Substitutions in a minibinder against a SKP1-like protein

The starting design is a 64-residue helical minibinder, and its target is a SKP1-like protein from Brachypodium distachyon. None of these binders has been made or tested, so every structure and binding effect is a prediction.

Target sequence: MALLRWRRTRMVTLISKGGRNFKMPEAVALVSSRSCREALDYIEYRGNNTMMIKLLDIDPKPVSMLVNFCNHMAAAATSAASDDAAQRMREWEERFLGDDVDQALLYDLLSAAISIQADGLIDLVCKRVAHMIKGKTPQEIRTILGIQDDLTPDQRDEIRTDNSWIDI

Starting binder sequence: MKKTLFQYLKEDPEVKEAFREGFSPEEVLEILSNFKKEELQEIIEILGDFLDPEVLKEFVKSYR

Predicted structure:
Amino acid sequence: MALLRWRRTRMVTLISKGGRNFKMPEAVALVSSRSCREALDYIEYRGNNTMMIKLLDIDPKPVSMLVNFCNHMAAAATSAASDDAAQRMREWEERFLGDDVDQALLYDLLSAAISIQADGLIDLVCKRVAHMIKGKTPQEIRTILGIQDDLTPDQRDEIRTDNSWIDI
Amino acid sequence: MKKTLFQYLKEDPEVKEAFREGFSPEEVLEILSNFKKEELQEIIEILGDFLDPEVLKEFVKSYR
């Protein structure tokens, strides 16, 4: 009993660009982050029993959003006995990114989610990007995916040579 | 500093699978059909695995 209460007070700290800290309970991390689950099996206790994750290339906003998502996922899991909980989570996810989310923010959020293997958020961001590229021109799709647009004809021919599965 | 989505899709099977789930085969074929023949190779590197190999072969063979 006392050991289980002691475990529930442990925190995971995420450190964003500029050193700003964000925290979530260990129990939240165990539900939402595959990396945190795996690390907790090997963690040596540090003085304050805090796991630290450095996301120093990622602005505070996407890290804050990652923690917000993880907290909601853990809350939904606690309530998962009913279909209402799953429906509410799906409705929340639809609003989480908004209709007009900036592409740069989506990529920062994806980077943050990948860094802690927050599989639910990876899935949400990837589906939004897939939706974004439907109906787009090839040039727009190349931009969205981050394919280099400055290839010379010689560089483009080299890529064709390297892709042997295509008879073109 | 930052990886592009293209790099993540090439390097991370879990990201690629999550992305794949956002498309039907028909949607992939529609996207591929809008690329010029000369431009197909890069996009097939990402989206080609989203199709049955037989479907992709037939698409490439029919492409003119």

Arg34 and residues numbered above 100 belong to the target; all others named are the binder's. The binder's first helix lies against Tyr107, Ile114 and Leu145, and its second follows the target helix bearing Cys126, Val129 and Ala130. The third passes Lys134 and Pro138, while the fourth and fifth reach the target's C-terminal end around Ile166.

The first mutant is E42S. Glu42, in helix 4, forms a salt bridge with target Arg142 and rests on Ile159. Put simply, the model has this binder sticking about as before, so the starting design remains the running best. Ser42 touches Ile147 and hydrogen-bonds to Asp150, which may offset the lost charge pair.

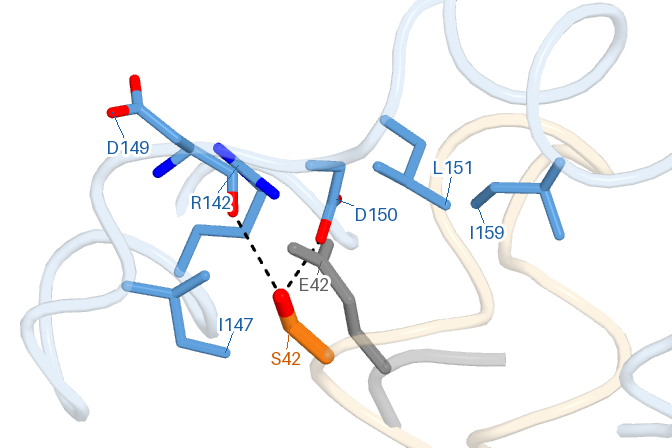
E42S near Arg142, Ile147, Asp150 and Ile159, with the old side chain gray, the new one orange and target residues blue. These views use one predicted model apiece and draw its polar contacts as dashes; the discussion ignores those that don't recur across predictions.

E27W replaces the helix 3 glutamate that pairs with target Lys134. This mutant is expected to bind far more weakly than the running best. Trp27 lies against His131, the binder shifts, and Gly22 and Phe23 lose hold of Lys134. A bulky, uncharged ring probably fits poorly beside this lysine.

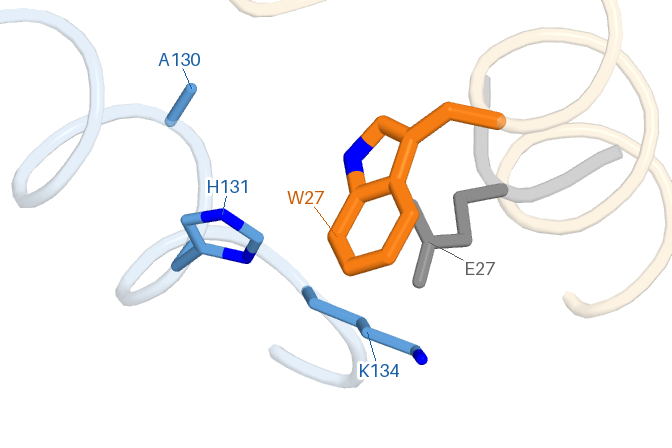
E27W with target Ala130, His131 and Lys134.

K2P+F19S+E38D alters Lys2, paired with target Asp108; Phe19, seated on Cys126, Val129, Ala130 and Ile133; and Glu38, which has no stable contact. Affinity is estimated to be far below that of the running best. The model cannot place the mutant reliably. Stripping the ring from a hydrophobic patch is a plausible cause, but the three effects cannot be separated.

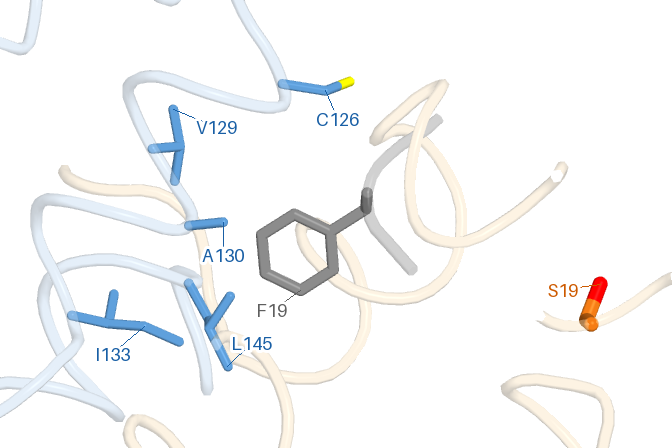
F19S, overlaid on the earlier pose, with target Cys126, Val129, Ala130 and Ile133.

E38R alone reverses the charge of that non-contacting helix 4 glutamate. Predicted affinity turns out much lower, and no dependable binding pose emerges. The contacts do not explain this, though repulsion from nearby target Arg142 and Arg156 is conceivable.

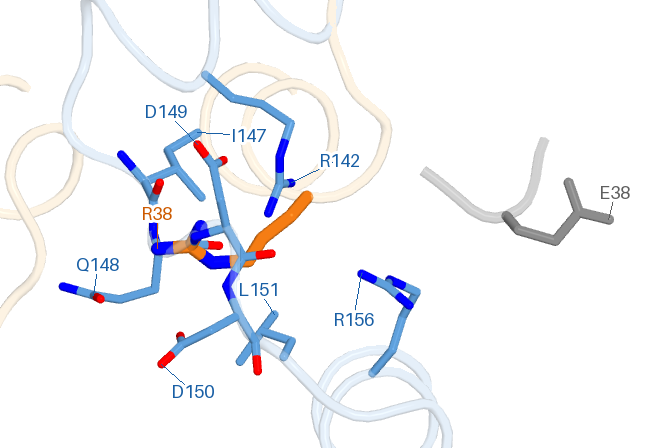
E38R, overlaid on the earlier pose, near target Arg142, Asp149, Asp150 and Arg156.

Y8M changes a helix 1 tyrosine that hydrogen-bonds to target Ser111 and leans on Ile114. In short, the substitution is predicted to tighten binding, and it becomes the running best. Met8 fits against Tyr107, Leu110, Ser111 and Ile114, and Leu5 gains a backbone hydrogen bond to Leu145. A flexible nonpolar chain apparently fills this groove well enough to outweigh the lost hydroxyl.

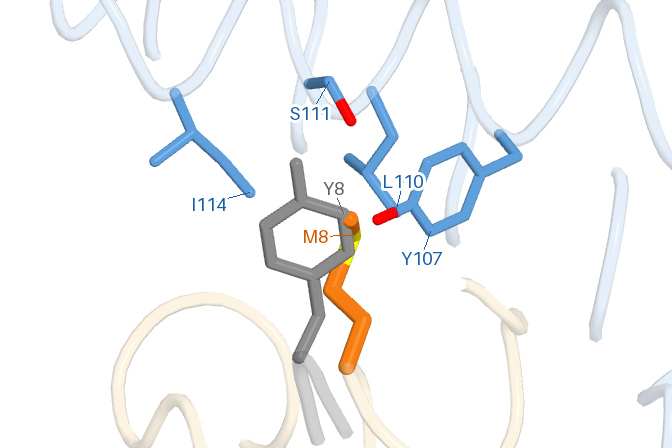
Y8M with target Tyr107, Leu110, Ser111 and Ile114.

E14Q+V15Y+K57L changes Glu14, paired with target Arg34 but close to the like-charged Asp119; Val15, which touches Ile114; and Lys57, which has no regular partner. The mutant is expected to bind far more weakly than the running best. Its placement is uncertain, and crowding by tyrosine or loss of the salt bridge could be responsible.

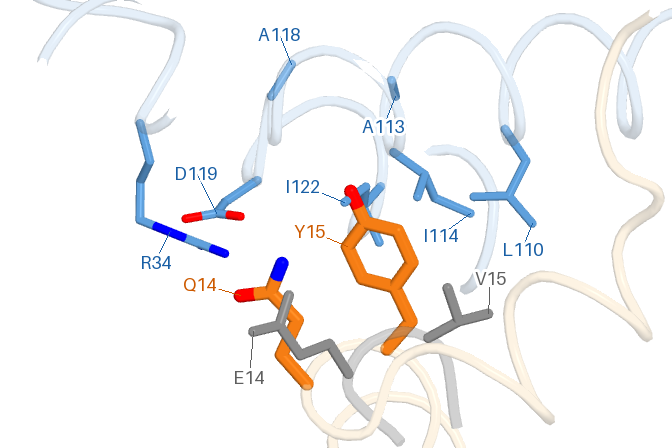
V15Y and E14Q, overlaid on the earlier pose, with target Arg34, Leu110, Ile114 and Asp119.

F6Y adds a hydroxyl to a helix 1 ring that lies on target Leu145 and Ile147, where the two backbones also hydrogen-bond. Affinity is estimated to be close to that of the running best, which stands. Tyr6 keeps these contacts despite a shift in pose, suggesting that the hydroxyl adds little.

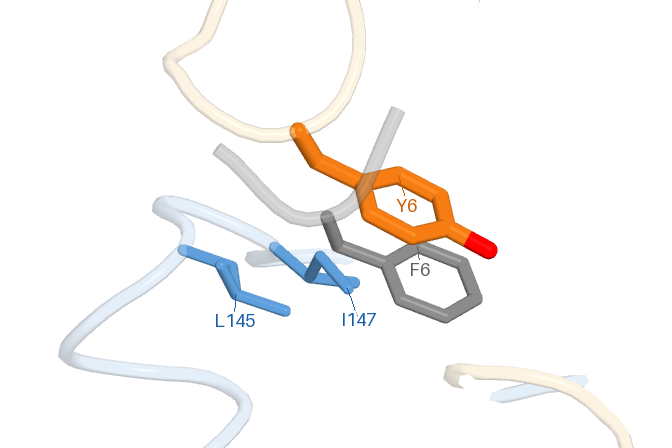
F6Y with target Leu145 and Ile147.

E14I+V15M+E39Q involves the Glu14 bridge to target Arg34, the Val15 contact with Ile114, and Glu39, which has no lasting contact. Computed affinity comes out lower. Ile14 only grazes Arg34 and Ile122, Met15 reaches Leu110, Ile114 and Cys126, and Gln39 meets Pro138. The extra packing may not repay the lost salt bridge, or methionine may be too large here.

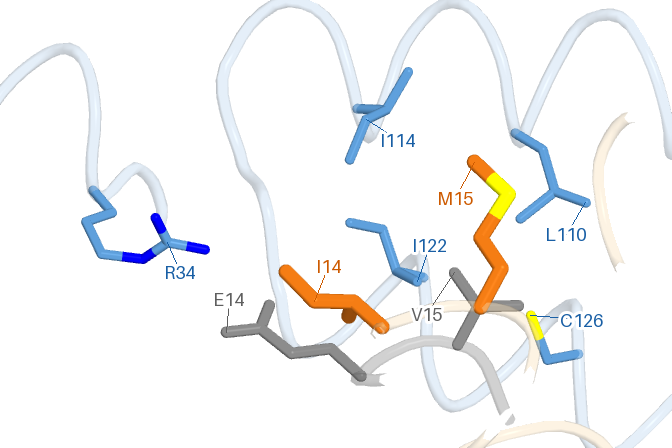
V15M and E14I with target Arg34, Leu110, Ile114, Ile122 and Cys126.

E39S+I44V+R64Y shortens Ile44, which rests on target Ile166, and replaces Glu39 and Arg64, neither steadily engaged. Put simply, the modelled binder holds on far less tightly. Ser39 brushes Pro138, Val44 still meets Ile166, and Tyr64 lies on Asp167 and hydrogen-bonds to its backbone. Gln41 loses a hydrogen bond to Asn163 and Glu42 leaves Ile159, so helix 4 may sit less well, though no single substitution can be blamed.

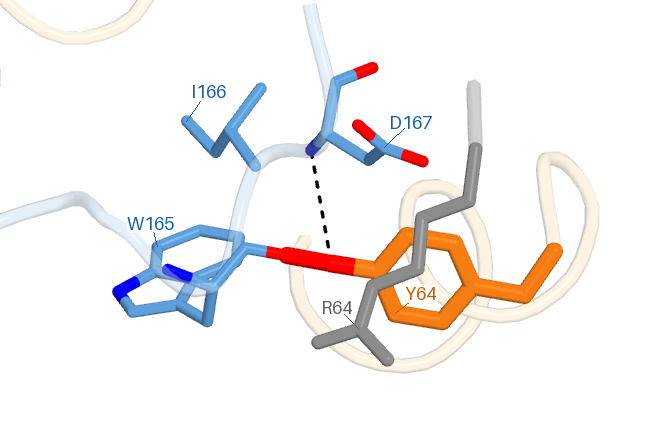
R64Y with target Trp165, Ile166 and Asp167, the old binder overlaid on the new pose.

F19H swaps the helix 2 ring lying on target Cys126, Val129 and Ala130 for a smaller, polar one. Binding is expected to be much weaker than for the running best. The model finds no convincing pose from this change alone, which suggests that the patch needs a large hydrophobic side chain.

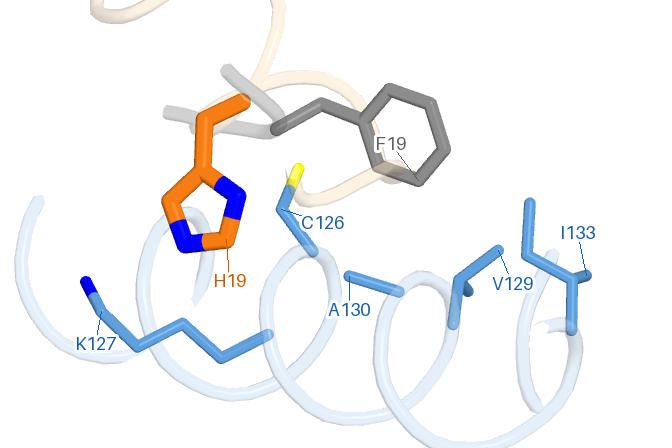
F19H, overlaid on the earlier pose, with target Cys126, Val129, Ala130 and Ile133.

M8E+F19I+E21R changes Met8 in the Tyr107 to Ile114 groove, Phe19 on its hydrophobic patch, and Glu21, which only skims target Lys127. Estimated affinity is far below that of the running best. The binder shifts, Glu8 retains only Tyr107, and Ile19 only Cys126. Arg21 gains a salt bridge to Asp123, probably too little to repay thinner packing at both sites.

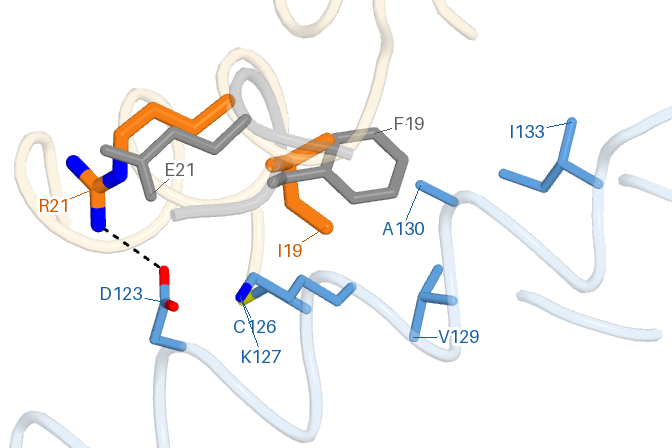
F19I and E21R with target Asp123, Cys126, Lys127, Val129 and Ala130.

V15F enlarges the helix 2 valine that touches target Ile114. Predicted affinity turns out lower. Phe15 contacts Leu110 and Cys126 instead, while Phe19 loses Cys126. The two rings seem to compete for space, in keeping with the poorer results of mutants carrying tyrosine or methionine at position 15.

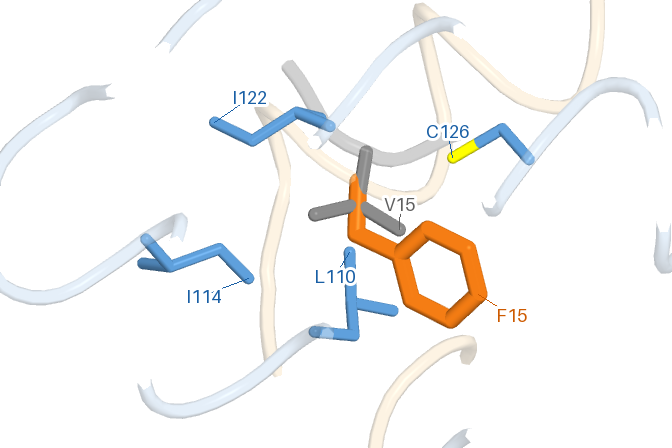
V15F with target Leu110, Ile114, Ile122 and Cys126.

E27D+N34Q+D49G alters Glu27, paired with target Lys134; Asn34, resting on Pro138; and Asp49, which lacks a steady partner. In short, predicted binding is about the same, and the running best stays. Asp27 preserves the salt bridge, Gln34 moves to Gly135, and Gly49 scarcely meets Asn163. A shorter acid appears adequate at position 27.

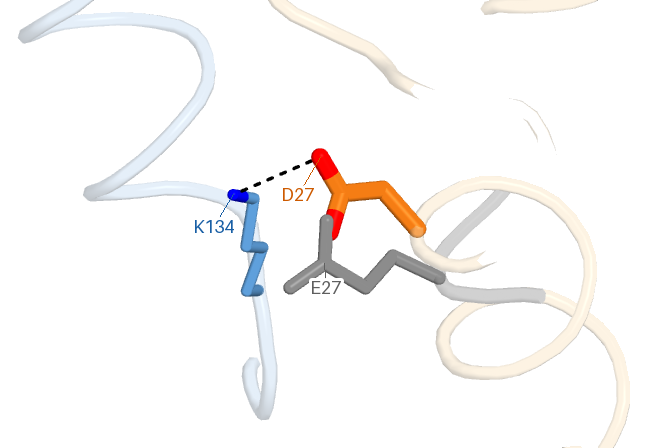
E27D with target Lys134.

E27L+E39P+V60N removes that same acid, puts proline at the non-contacting Glu39, and replaces Val60, which touches target Ile166. The mutant is expected to bind far more weakly than the running best. The pose shifts, Leu27 lies on Ala130 and Lys134 with no charge pairing, and neither Pro39 nor Asn60 holds a contact. The lost bridge, a proline in helix 4 and the loss of packing at position 60 could each contribute.

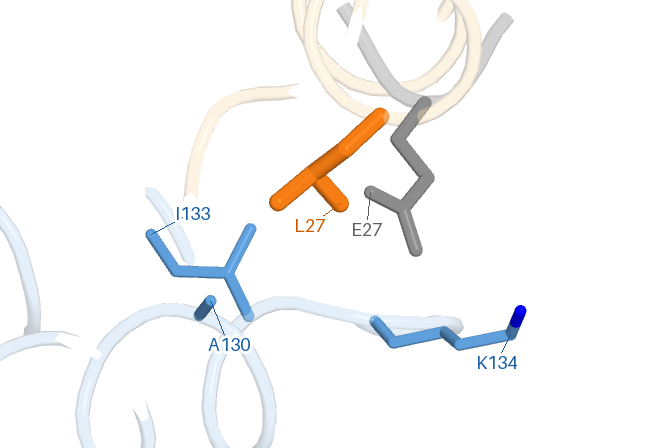
E27L with target Ala130, Ile133 and Lys134, the old binder overlaid on the new pose.

L5M+N34S+R64Q changes Leu5, nestled among target Gln103, Leu106, Tyr107, Val129 and Leu145; Asn34, on Pro138; and the unengaged Arg64. Affinity is estimated to be higher, and this mutant, which retains Y8M, becomes the running best. Met5 keeps the hydrophobic contacts and the backbone bond to Leu145, Ser34 has no stable partner, and Gln64 grazes Asp167. The pose shifts, bringing Val15 onto Ile122 and Ala18 onto Asp123. Methionine's flexibility may allow this reseating, but the gain belongs to the set as a whole.

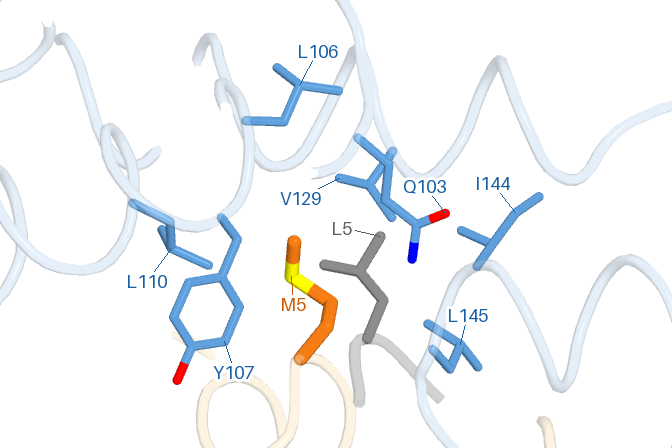
L5M with target Leu106, Tyr107, Val129 and Leu145.

F6Y+V15A+A18S alters Phe6, on target Leu145 and Ile147; Val15, on Ile114 and Ile122; and Ala18, on Asp123 and Cys126. Computed affinity is essentially unchanged, so the running best is kept. Tyr6 preserves its contacts, Ala15 touches its neighbors only lightly, and Ser18 adds a hydrogen bond to Asp123. That bond and new packing of Leu9 on Cys126 may make up for the smaller side chain.

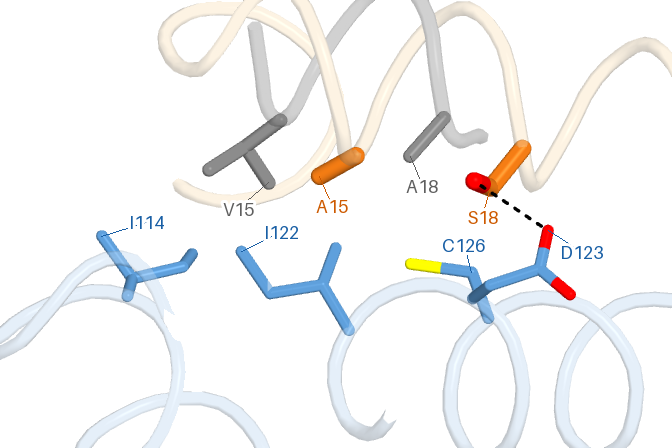
A18S and V15A with target Ile114, Ile122, Asp123 and Cys126.

K2Y+L9Y+K37L replaces Lys2, now against target Tyr107; Leu9, in light contact with Leu110, Cys126 and Leu145; and Lys37, on Ile168. Put simply, the mutant is predicted to stick far less tightly. Leu37 stays on Ile168, but neither tyrosine finds a lasting partner. The binder shifts, and Lys3 and Met5 lose their hydrogen bonds to Tyr107 and Leu145. Added bulk may pry helix 1 from its seat, although the cause is not isolated.

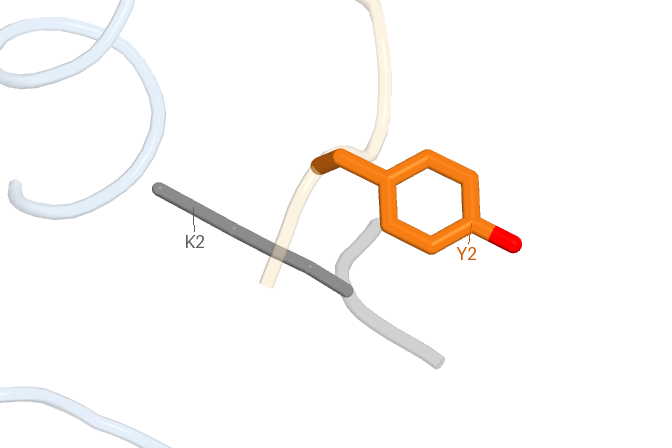
K2Y, with the old binder overlaid on the new pose and no target residue near enough to draw.

The best design overall carries L5M+Y8M+N34S+R64Q. It is predicted to bind more tightly than the start, with a confidently modelled interface.

Final binder sequence: MKKTMFQMLKEDPEVKEAFREGFSPEEVLEILSSFKKEELQEIIEILGDFLDPEVLKEFVKSYQ

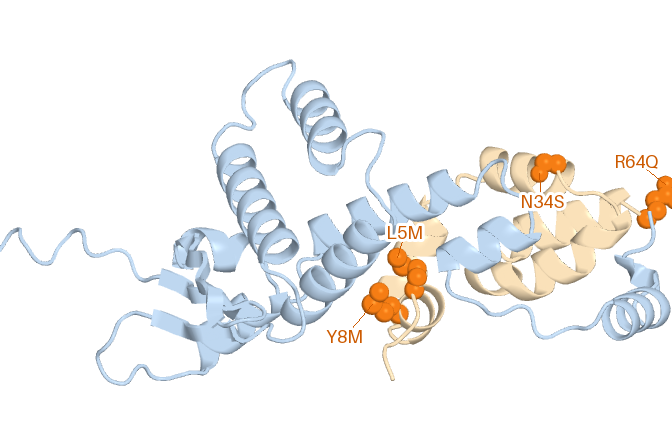
The final complex, with the target pale blue, the binder pale orange and the substituted side chains as orange spheres.

Against this target, the predictions favor hydrophobic packing by the binder's first two helices. Position 8 prefers methionine for the groove between Tyr107 and Ile114, and methionine also suits position 5, with less direct evidence. Position 6 accepts phenylalanine or tyrosine, with the backbone bonded to Leu145. Phe19 should stay on the Cys126 to Ile133 patch, and position 15 should stay small, as valine or possibly alanine.

Around that core, the models favor keeping Glu14 opposite Arg34 and an acid near Lys134, supplied first by position 27 and in the final pose by Glu30. Phe35 and Leu47 extend the nonpolar contact to Ile141, while the salt bridge at position 42 appears dispensable. The changes to avoid are smaller or polar residues at 19, bulk at 15, large hydrophobic residues at 27, arginine at 38 and, more tentatively, a charge at 8.